Substitutions in a minibinder against a polymerase nucleotidyl transferase domain-containing protein

The starting design is an 83-residue helical minibinder that lays its first helix across the target, a polymerase nucleotidyl transferase domain-containing protein. All structures and effects on binding are computed predictions rather than measurements.

Target sequence: MITQKQINEVVEVIVSKFKPEKIILFGSYASGTPTEESDLDLLVIKDSDVPSRLQNREVRKVTSGLKIPIDVIVKTKNDFEKYKDIVGTIIYPANKFGRVVYESR

Starting design: NKEKEREEALKRLRELIYKLAKAHSRVVDALKDKDYDKEELKEKAKNFKSLLKKVRKMRVVVDDELFEVDYERYDKVVKILDQ

The predicted pose of the binder on its target:
Amino acid sequence: MITQKQINEVVEVIVSKFKPEKIILFGSYASGTPTEESDLDLLVIKDSDVPSRLQNREVRKVTSGLKIPIDVIVKTKNDFEKYKDIVGTIIYPANKFGRVVYESR
Amino acid sequence: NKEKEREEALKRLRELIYKLAKAHSRVVDALKDKDYDKEELKEKAKNFKSLLKKVRKMRVVVDDELFEVDYERYDKVVKILDQ
């Protein structure tokens, strides 16, 4: 089971090294129903012209030393604002039922 | 007993719907990136299609907006992947 202390560590590392605008915890850890096999599900919002695959790789790289099973999806701020109220993408349930764990500003 | 089985099926379906939505997001992002590795795209596409098939087969009544599935959106992506 991933602890709240471990969640805080993951968020702090991502914020420090990746400098996103927002991080939303979603899935089983946000709903309070995790299992031993559950990954930590994070939606990371960052404005960037960098392709998504490189951003995902960078987040995995900066968090790899923590030995925590993390499942990260990176989205731009524009995509987040566009889809947060539209059923059909992961952005919608993450925004509606997730928990904001970091927001710049 | 019957109520318990339904609750467990709904939990499993909700987990599959989350996995499907994540797989969809990864495929869509890969399709936008013309430099994305084609073999990685193949693996992501296979995973997405598999999850879509599982969700269709494990259909139960979804009571709220979180668990509605936009099959038209997903099927459009499948058509693009099969081209």
């Amino acid at each position: 089971m991933i602890t709240q202390k471990q969640i805080n560590e993951v968020v702090e590392v991502i914020v420090s090294k990746f400098k996103p605008e927002k991080i939303i915890l979603f899935g089983s850890y946000a709903s309070g129903t995790p299992t031993e096999e559950s990954d930590l599900d994070l939606l990371v919002i960052k404005d960037s012209d960098v392709p998504s695959r490189l951003q995902n790789r960078e987040v995995r790289k900066v968090t790899s030393g923590l030995k925590i099973p993390i499942d990260v999806i990176v989205k731009t701020k524009n995509d987040f604002e566009k889809y947060k109220d539209i059923v059909g993408t992961i952005i919608y349930p993450a925004n509606k039922f997730g928990r904001v764990v970091y927001e710049s500003r | 007993n019957k109520e318990k089985e339904r609750e467990e099926a709904l939990k499993r379906l909700r987990e599959l719907i989350y996995k499907l939505a994540k797989a969809h997001s990864r495929v869509v992002d890969a399709l936008k990136d013309k430099d994305y590795d084609k073999e990685e795209l193949k693996e992501k596409a296979k995973n997405f299609k598999s999850l879509l098939k599982k969700v269709r087969k494990m259909r139960v009544v979804v009571d709220d907006e979180l668990f509605e599935v936009d099959y038209e959106r997903y099927d459009k992506v499948v058509k693009i992947l099969d081209q």

Along helix 1, binder residues Y18, A21 and K22 cover a largely hydrophobic target patch that includes F26, I73, I90 and P93. From K22 onward, the binder also makes polar contacts with target D41, D71, K75, S52 and R53. At the edges, binder Y36 rests against target R53, while binder E68 and R73 meet target V87 and G88. Each variant is made from and compared with the reference, the best design so far, which is initially the starting design.

1. Y18Q replaces the helix 1 tyrosine that lies against target F26, G27 and P93. Carrying Y18Q, the binder is predicted to be severely impaired in binding relative to the reference, and the substitution is dropped. The variant cannot be placed reliably on the target. A smaller, polar glutamine probably fails to cover the nonpolar surface that the ring buries.

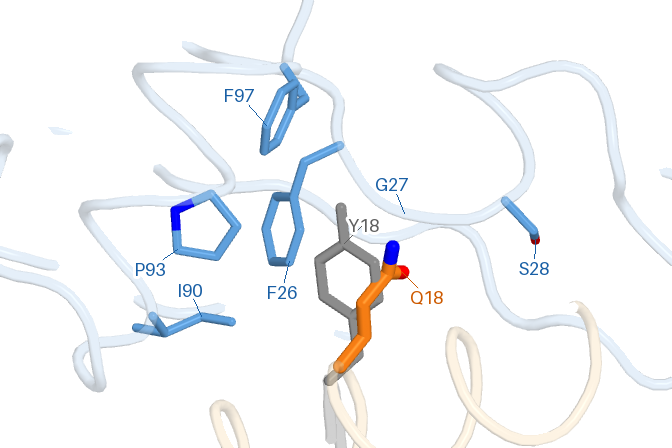
Y18Q near target F26, G27 and P93, with the old side chain in gray, the new one in orange and target residues in blue. These views use one predicted model apiece and draw its polar contacts as dashes; a bond that most other predictions lack is treated as absent in the text.

2. E65P puts proline in a binder loop, where the glutamate has no lasting contact with the target. Adding E65P should leave predicted binding about the same, so the reference stays. The proline makes no steady contact either, and binder K22 loses its packing against target D71. The loop seems to tolerate a more rigid backbone here without profiting from it.

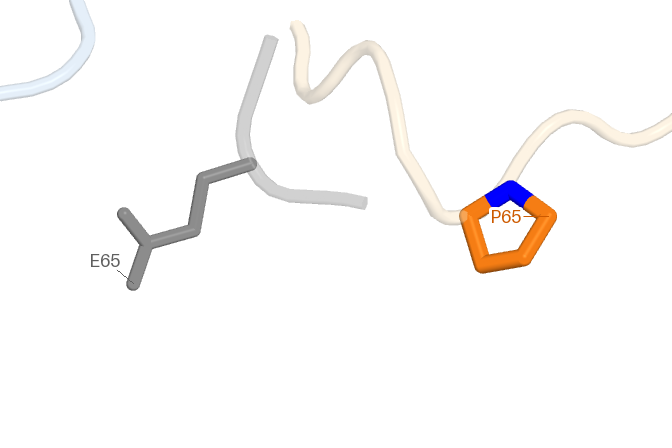
E65P, with the old binder laid onto the new pose and no target residue near enough to draw.

3. D29F replaces the helix 1 aspartate that sits against target S52, hydrogen-bonds to it and forms a salt bridge with target K75. D29F amounts to a major downgrade in predicted binding and is not kept. No dependable binding mode emerges. Phenylalanine can supply neither the hydrogen bond nor the charge, and its bulk likely suits this polar site poorly.

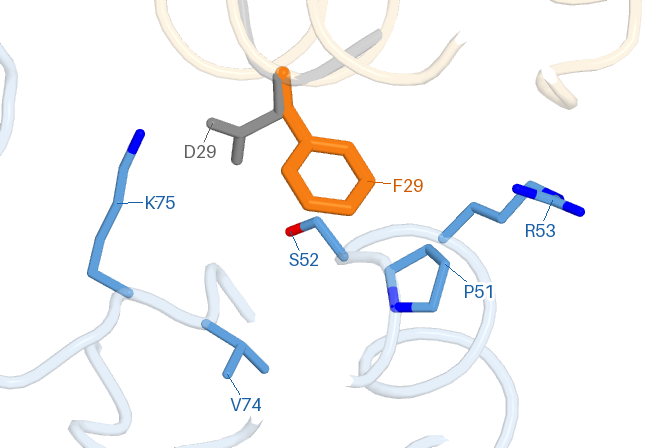
D29F laid onto the reference pose, near target S52, R53 and K75.

4. D29Q exchanges the same aspartate, the partner of target S52 and K75, for a longer, neutral amide. With D29Q, the modelled binder appears to bind far less tightly, and the reference stands. Its position on the target is uncertain. Glutamine can still form hydrogen bonds, which suggests that polarity is not enough without aspartate's charge or length.

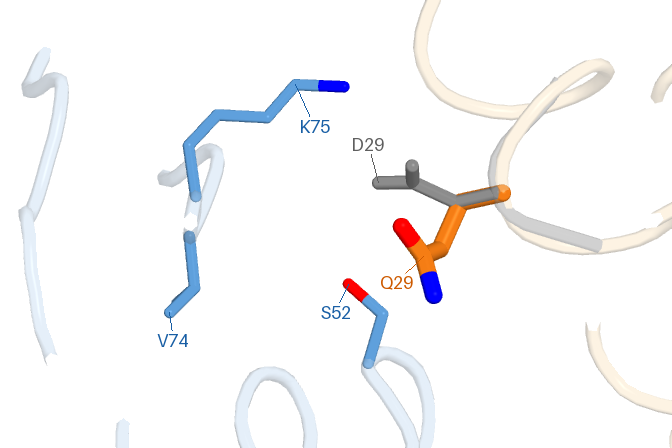
D29Q laid onto the reference pose, near target S52, V74 and K75.

5. Y18R and K22D alter helix 1 together. Binder Y18 contacts target F26, G27 and P93, while binder K22 runs along target F26, I73 and I90 and forms salt bridges with target D41 and D71. The binder bearing both is predicted to engage the target much less tightly than the reference, and neither is retained. Its contacts cannot be assigned with confidence. An aspartate facing target acids is plausibly repelled, and arginine brings charge to a nonpolar patch, but the two effects are not separated.

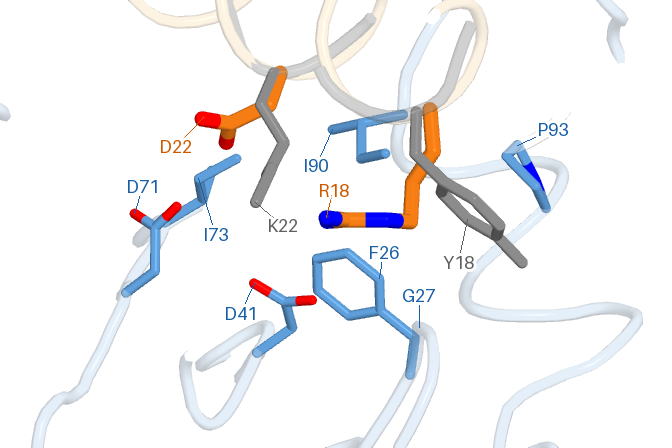
Y18R and K22D laid onto the reference pose, near target F26, D41, D71 and P93.

6. D29E keeps the negative charge that faces target S52 and K75 but lengthens the binder side chain by one methylene. Carrying D29E, the binder is computed to be strongly impaired in binding, so aspartate remains. The complex has no well-defined arrangement. Because the charge is conserved, the site appears to depend on the exact reach of the carboxylate.

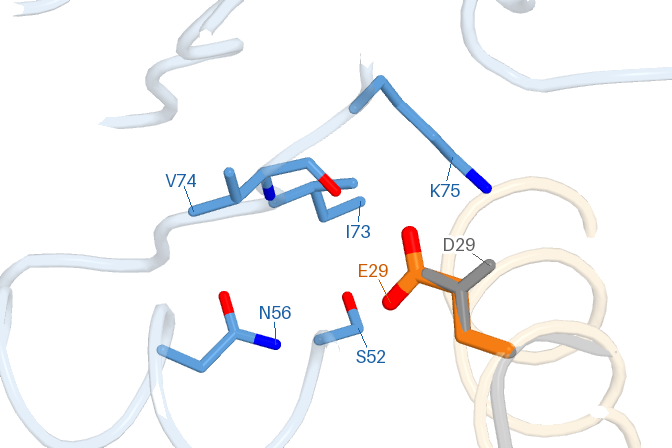
D29E laid onto the reference pose, near target S52, N56 and K75.

7. S25A removes the helix 1 hydroxyl that hydrogen-bonds to target K75, and E65A trims the binder loop glutamate that has no steady partner. Adding both is expected to make binding much weaker, and the pair is discarded. The prediction yields no trustworthy placement. Since position 65 tolerates proline, loss of the serine hydrogen bond is the likelier cause, although S25A is not tested alone.

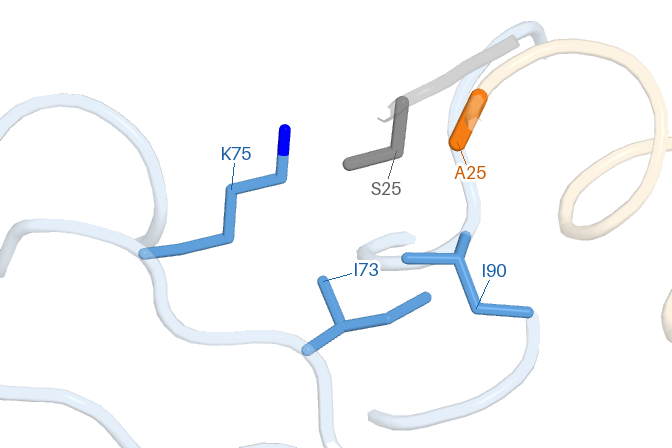
S25A near target I73, K75 and I90.

8. D33R reverses the charge of the binder loop residue that forms a salt bridge with target R53. D33R represents a large downgrade in computed binding and is left out. How the variant would sit is unresolved. The likely reason is that attraction to target R53 gives way to repulsion between arginines.

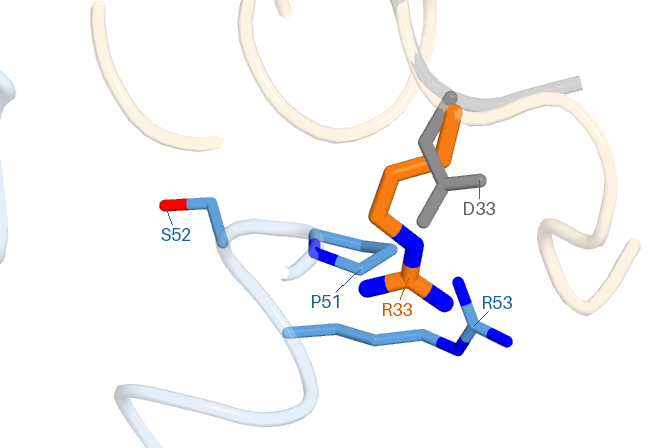
D33R laid onto the reference pose, near target P51, S52 and R53.

9. K32F places an aromatic ring at the end of helix 1, where the lysine makes no persistent target contact. With K32F, the binder appears in the prediction to hold the target far less tightly, and the lysine stays. No reliable complex is obtained, and the reference contacts do not explain the loss.

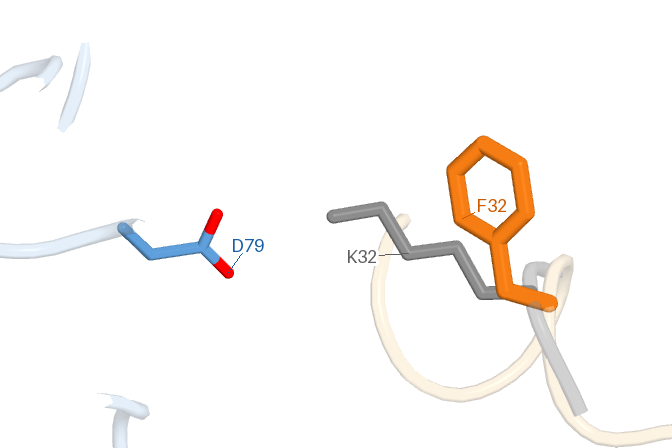
K32F laid onto the reference pose, near target D79.

10. Y18L and Y74L replace two binder tyrosines. The first lies against target F26, G27 and P93, and the second, in helix 3, only grazes target G88. The binder bearing both leucines is expected to engage the target far less tightly than the reference, which is retained. Its orientation is poorly determined. Taken with Y18Q, the result is consistent with a need for a broad ring at position 18, though Y74L may contribute.

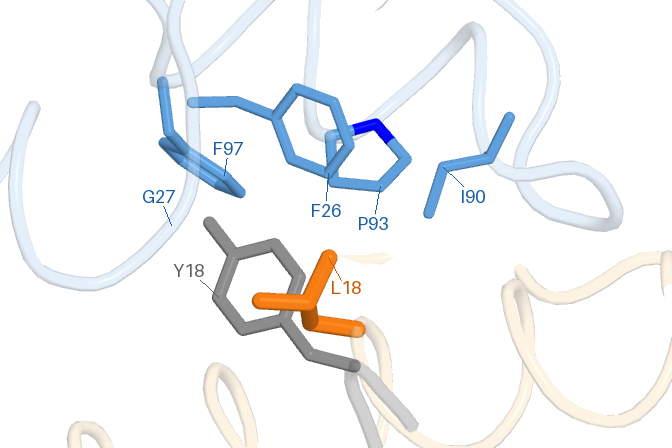
Y18L near target F26, G27 and P93.

11. K22R conserves the positive charge of the binder lysine that crosses target F26, I73 and I90 to reach target D41 and D71. Carrying K22R, the binder is greatly impaired in modelled binding, and the substitution is set aside. New contacts cannot be read with any certainty. The wide, flat guanidinium group may not fit where a slender lysine combines nonpolar packing with charge pairing.

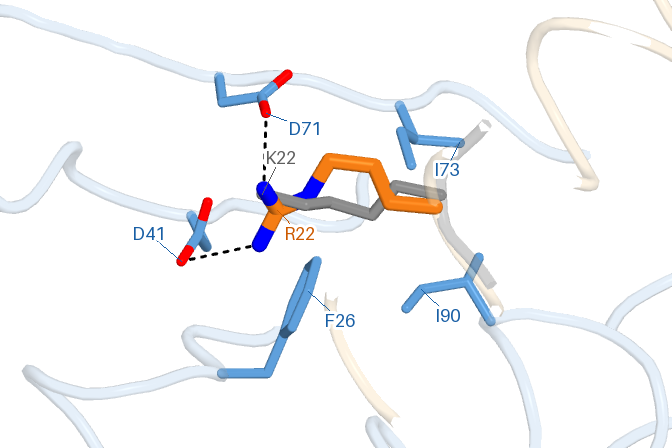
K22R near target F26, D41, D71, I73 and I90.

12. A21L enlarges a helix 1 alanine that touches only target I90. Adding A21L should make predicted binding much tighter, and this variant becomes the reference. The leucine keeps the contact with target I90 and extends to target T89 and P93. It probably fills space that alanine leaves open, burying more nonpolar surface beside binder Y18.

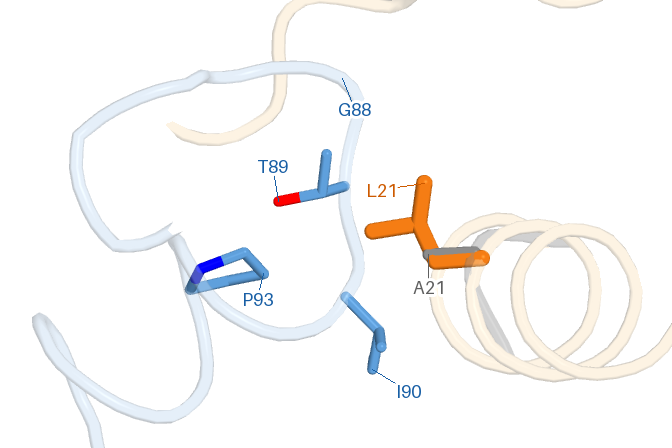
A21L near target G88, T89, I90 and P93.

13. S25Q and R26H are made on the A21L reference, in which binder S25 hydrogen-bonds to target K75 and binder R26 forms a salt bridge with target D71. The pair is a steep downgrade in predicted binding and is not carried forward. Q25 lies against target I73, K75 and I90 without the hydrogen bond, and H26 trades the salt bridge for a hydrogen bond to target D71. Binder K22 gains packing against target D41 but loses it against I73, and binder D29 loses its hydrogen bond to target S52. The weakened polar network likely outweighs the added packing, though either substitution could be responsible.

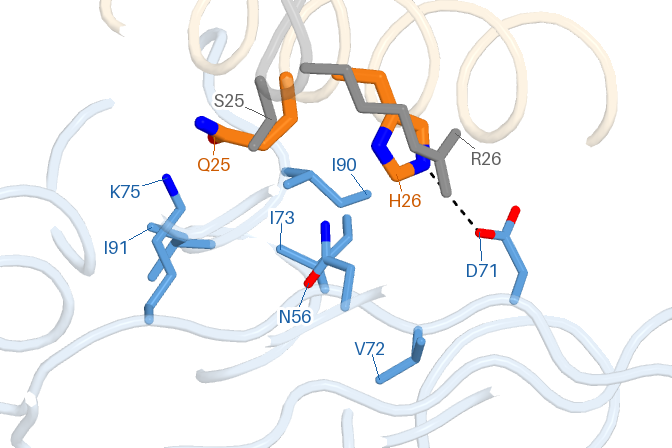
S25Q and R26H near target D71, I73, K75 and I90.

14. D29N removes the charge but preserves the size of the binder aspartate that bonds with target S52 and K75. With D29N, the modelled binder appears to bind much less tightly, so the reference is unchanged. N29 still touches target S52, but the hydrogen bond and salt bridge are gone. Together with D29F, D29Q and D29E, this suggests that the site needs both a negative charge and a short side chain.

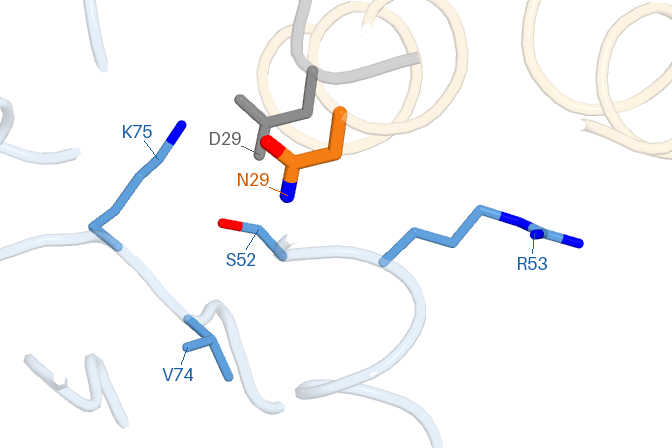
D29N near target S52, R53 and K75.

15. S25Y replaces the binder serine that hydrogen-bonds to target K75, and R73Y replaces the helix 3 arginine resting on target G88. The binder bearing both tyrosines is computed to engage the target far less tightly than the reference, and neither is kept. Y25 hydrogen-bonds to target N56 instead and presses against target I73, K75 and I90, while Y73 finds no stable partner. Binder L21 loses contact with target T89, binder K22 with target I73, and binder D29 no longer hydrogen-bonds to target S52. The latter two losses also accompany S25Q, so bulk at position 25 may unsettle neighboring contacts, although neither variant isolates it.

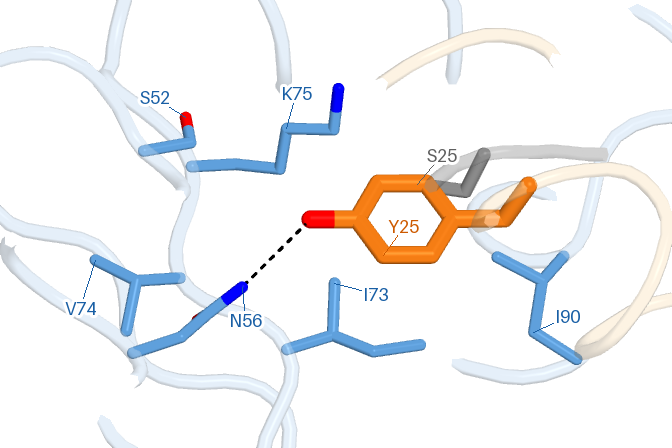
S25Y near target N56, I73, K75 and I90.

16. R14K in helix 1 and L66D in a loop change two binder residues that lack consistent target contacts. Carrying both, the binder is improved in predicted binding and becomes the reference. K14 remains without a steady partner, whereas D66 nestles against target Y92, K96 and F97, hydrogen-bonding to Y92 and forming a salt bridge with K96. Target G88 gains contact with binder L21 and loses it with binder R73. The new polar anchor makes L66D the likelier source of the gain, but a contribution from R14K cannot be excluded.

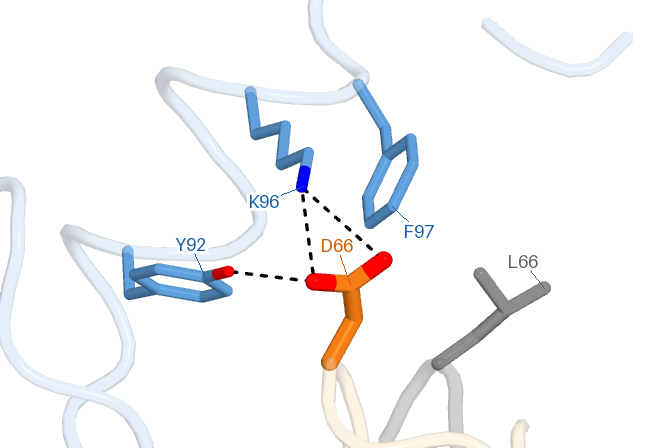
L66D near target Y92, K96 and F97.

The best design overall carries R14K, A21L and L66D. It has a confidently modelled interface and is predicted to bind far better than the starting design.

Final design: NKEKEREEALKRLKELIYKLLKAHSRVVDALKDKDYDKEELKEKAKNFKSLLKKVRKMRVVVDDEDFEVDYERYDKVVKILDQ

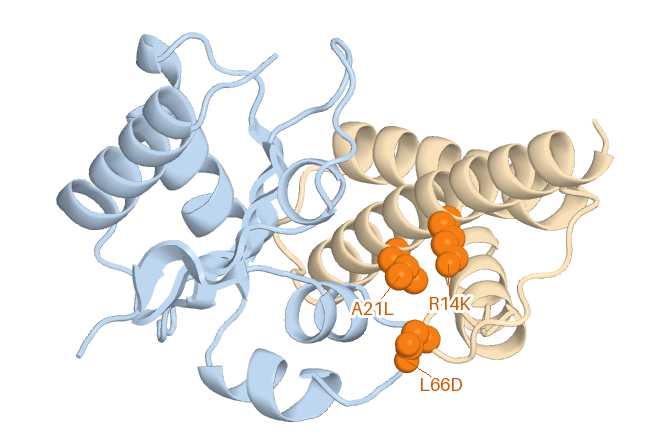
The final complex, with the target in pale blue, the binder in pale orange and the R14K, A21L and L66D side chains as orange spheres.

The predictions favor a binder helix that covers the target's hydrophobic patch and closely matches the charges beside it. The patch is best served by tyrosine at binder position 18, over target F26 and P93, and leucine at 21, against target G88 to I90 and P93. Lysine is preferred at 22, where it crosses the patch to target D41 and D71. Further along, the predictions favor aspartate at 29 for target S52 and K75, and aspartate at 33 for target R53. Serine at 25 and arginine at 26, facing target K75 and D71, also appear preferred, as does aspartate at 66 beside target Y92 and K96, though this evidence comes only from paired substitutions.

The predictions disfavor removing the ring at 18, reversing or neutralizing paired charges, placing phenylalanine at 32 and, probably, adding bulk at 25. Even substitutions that conserve charge are costly at 22 and 29. The predicted gains come from keeping those polar pairs intact while adding contacts where the binder touches the target lightly or not at all.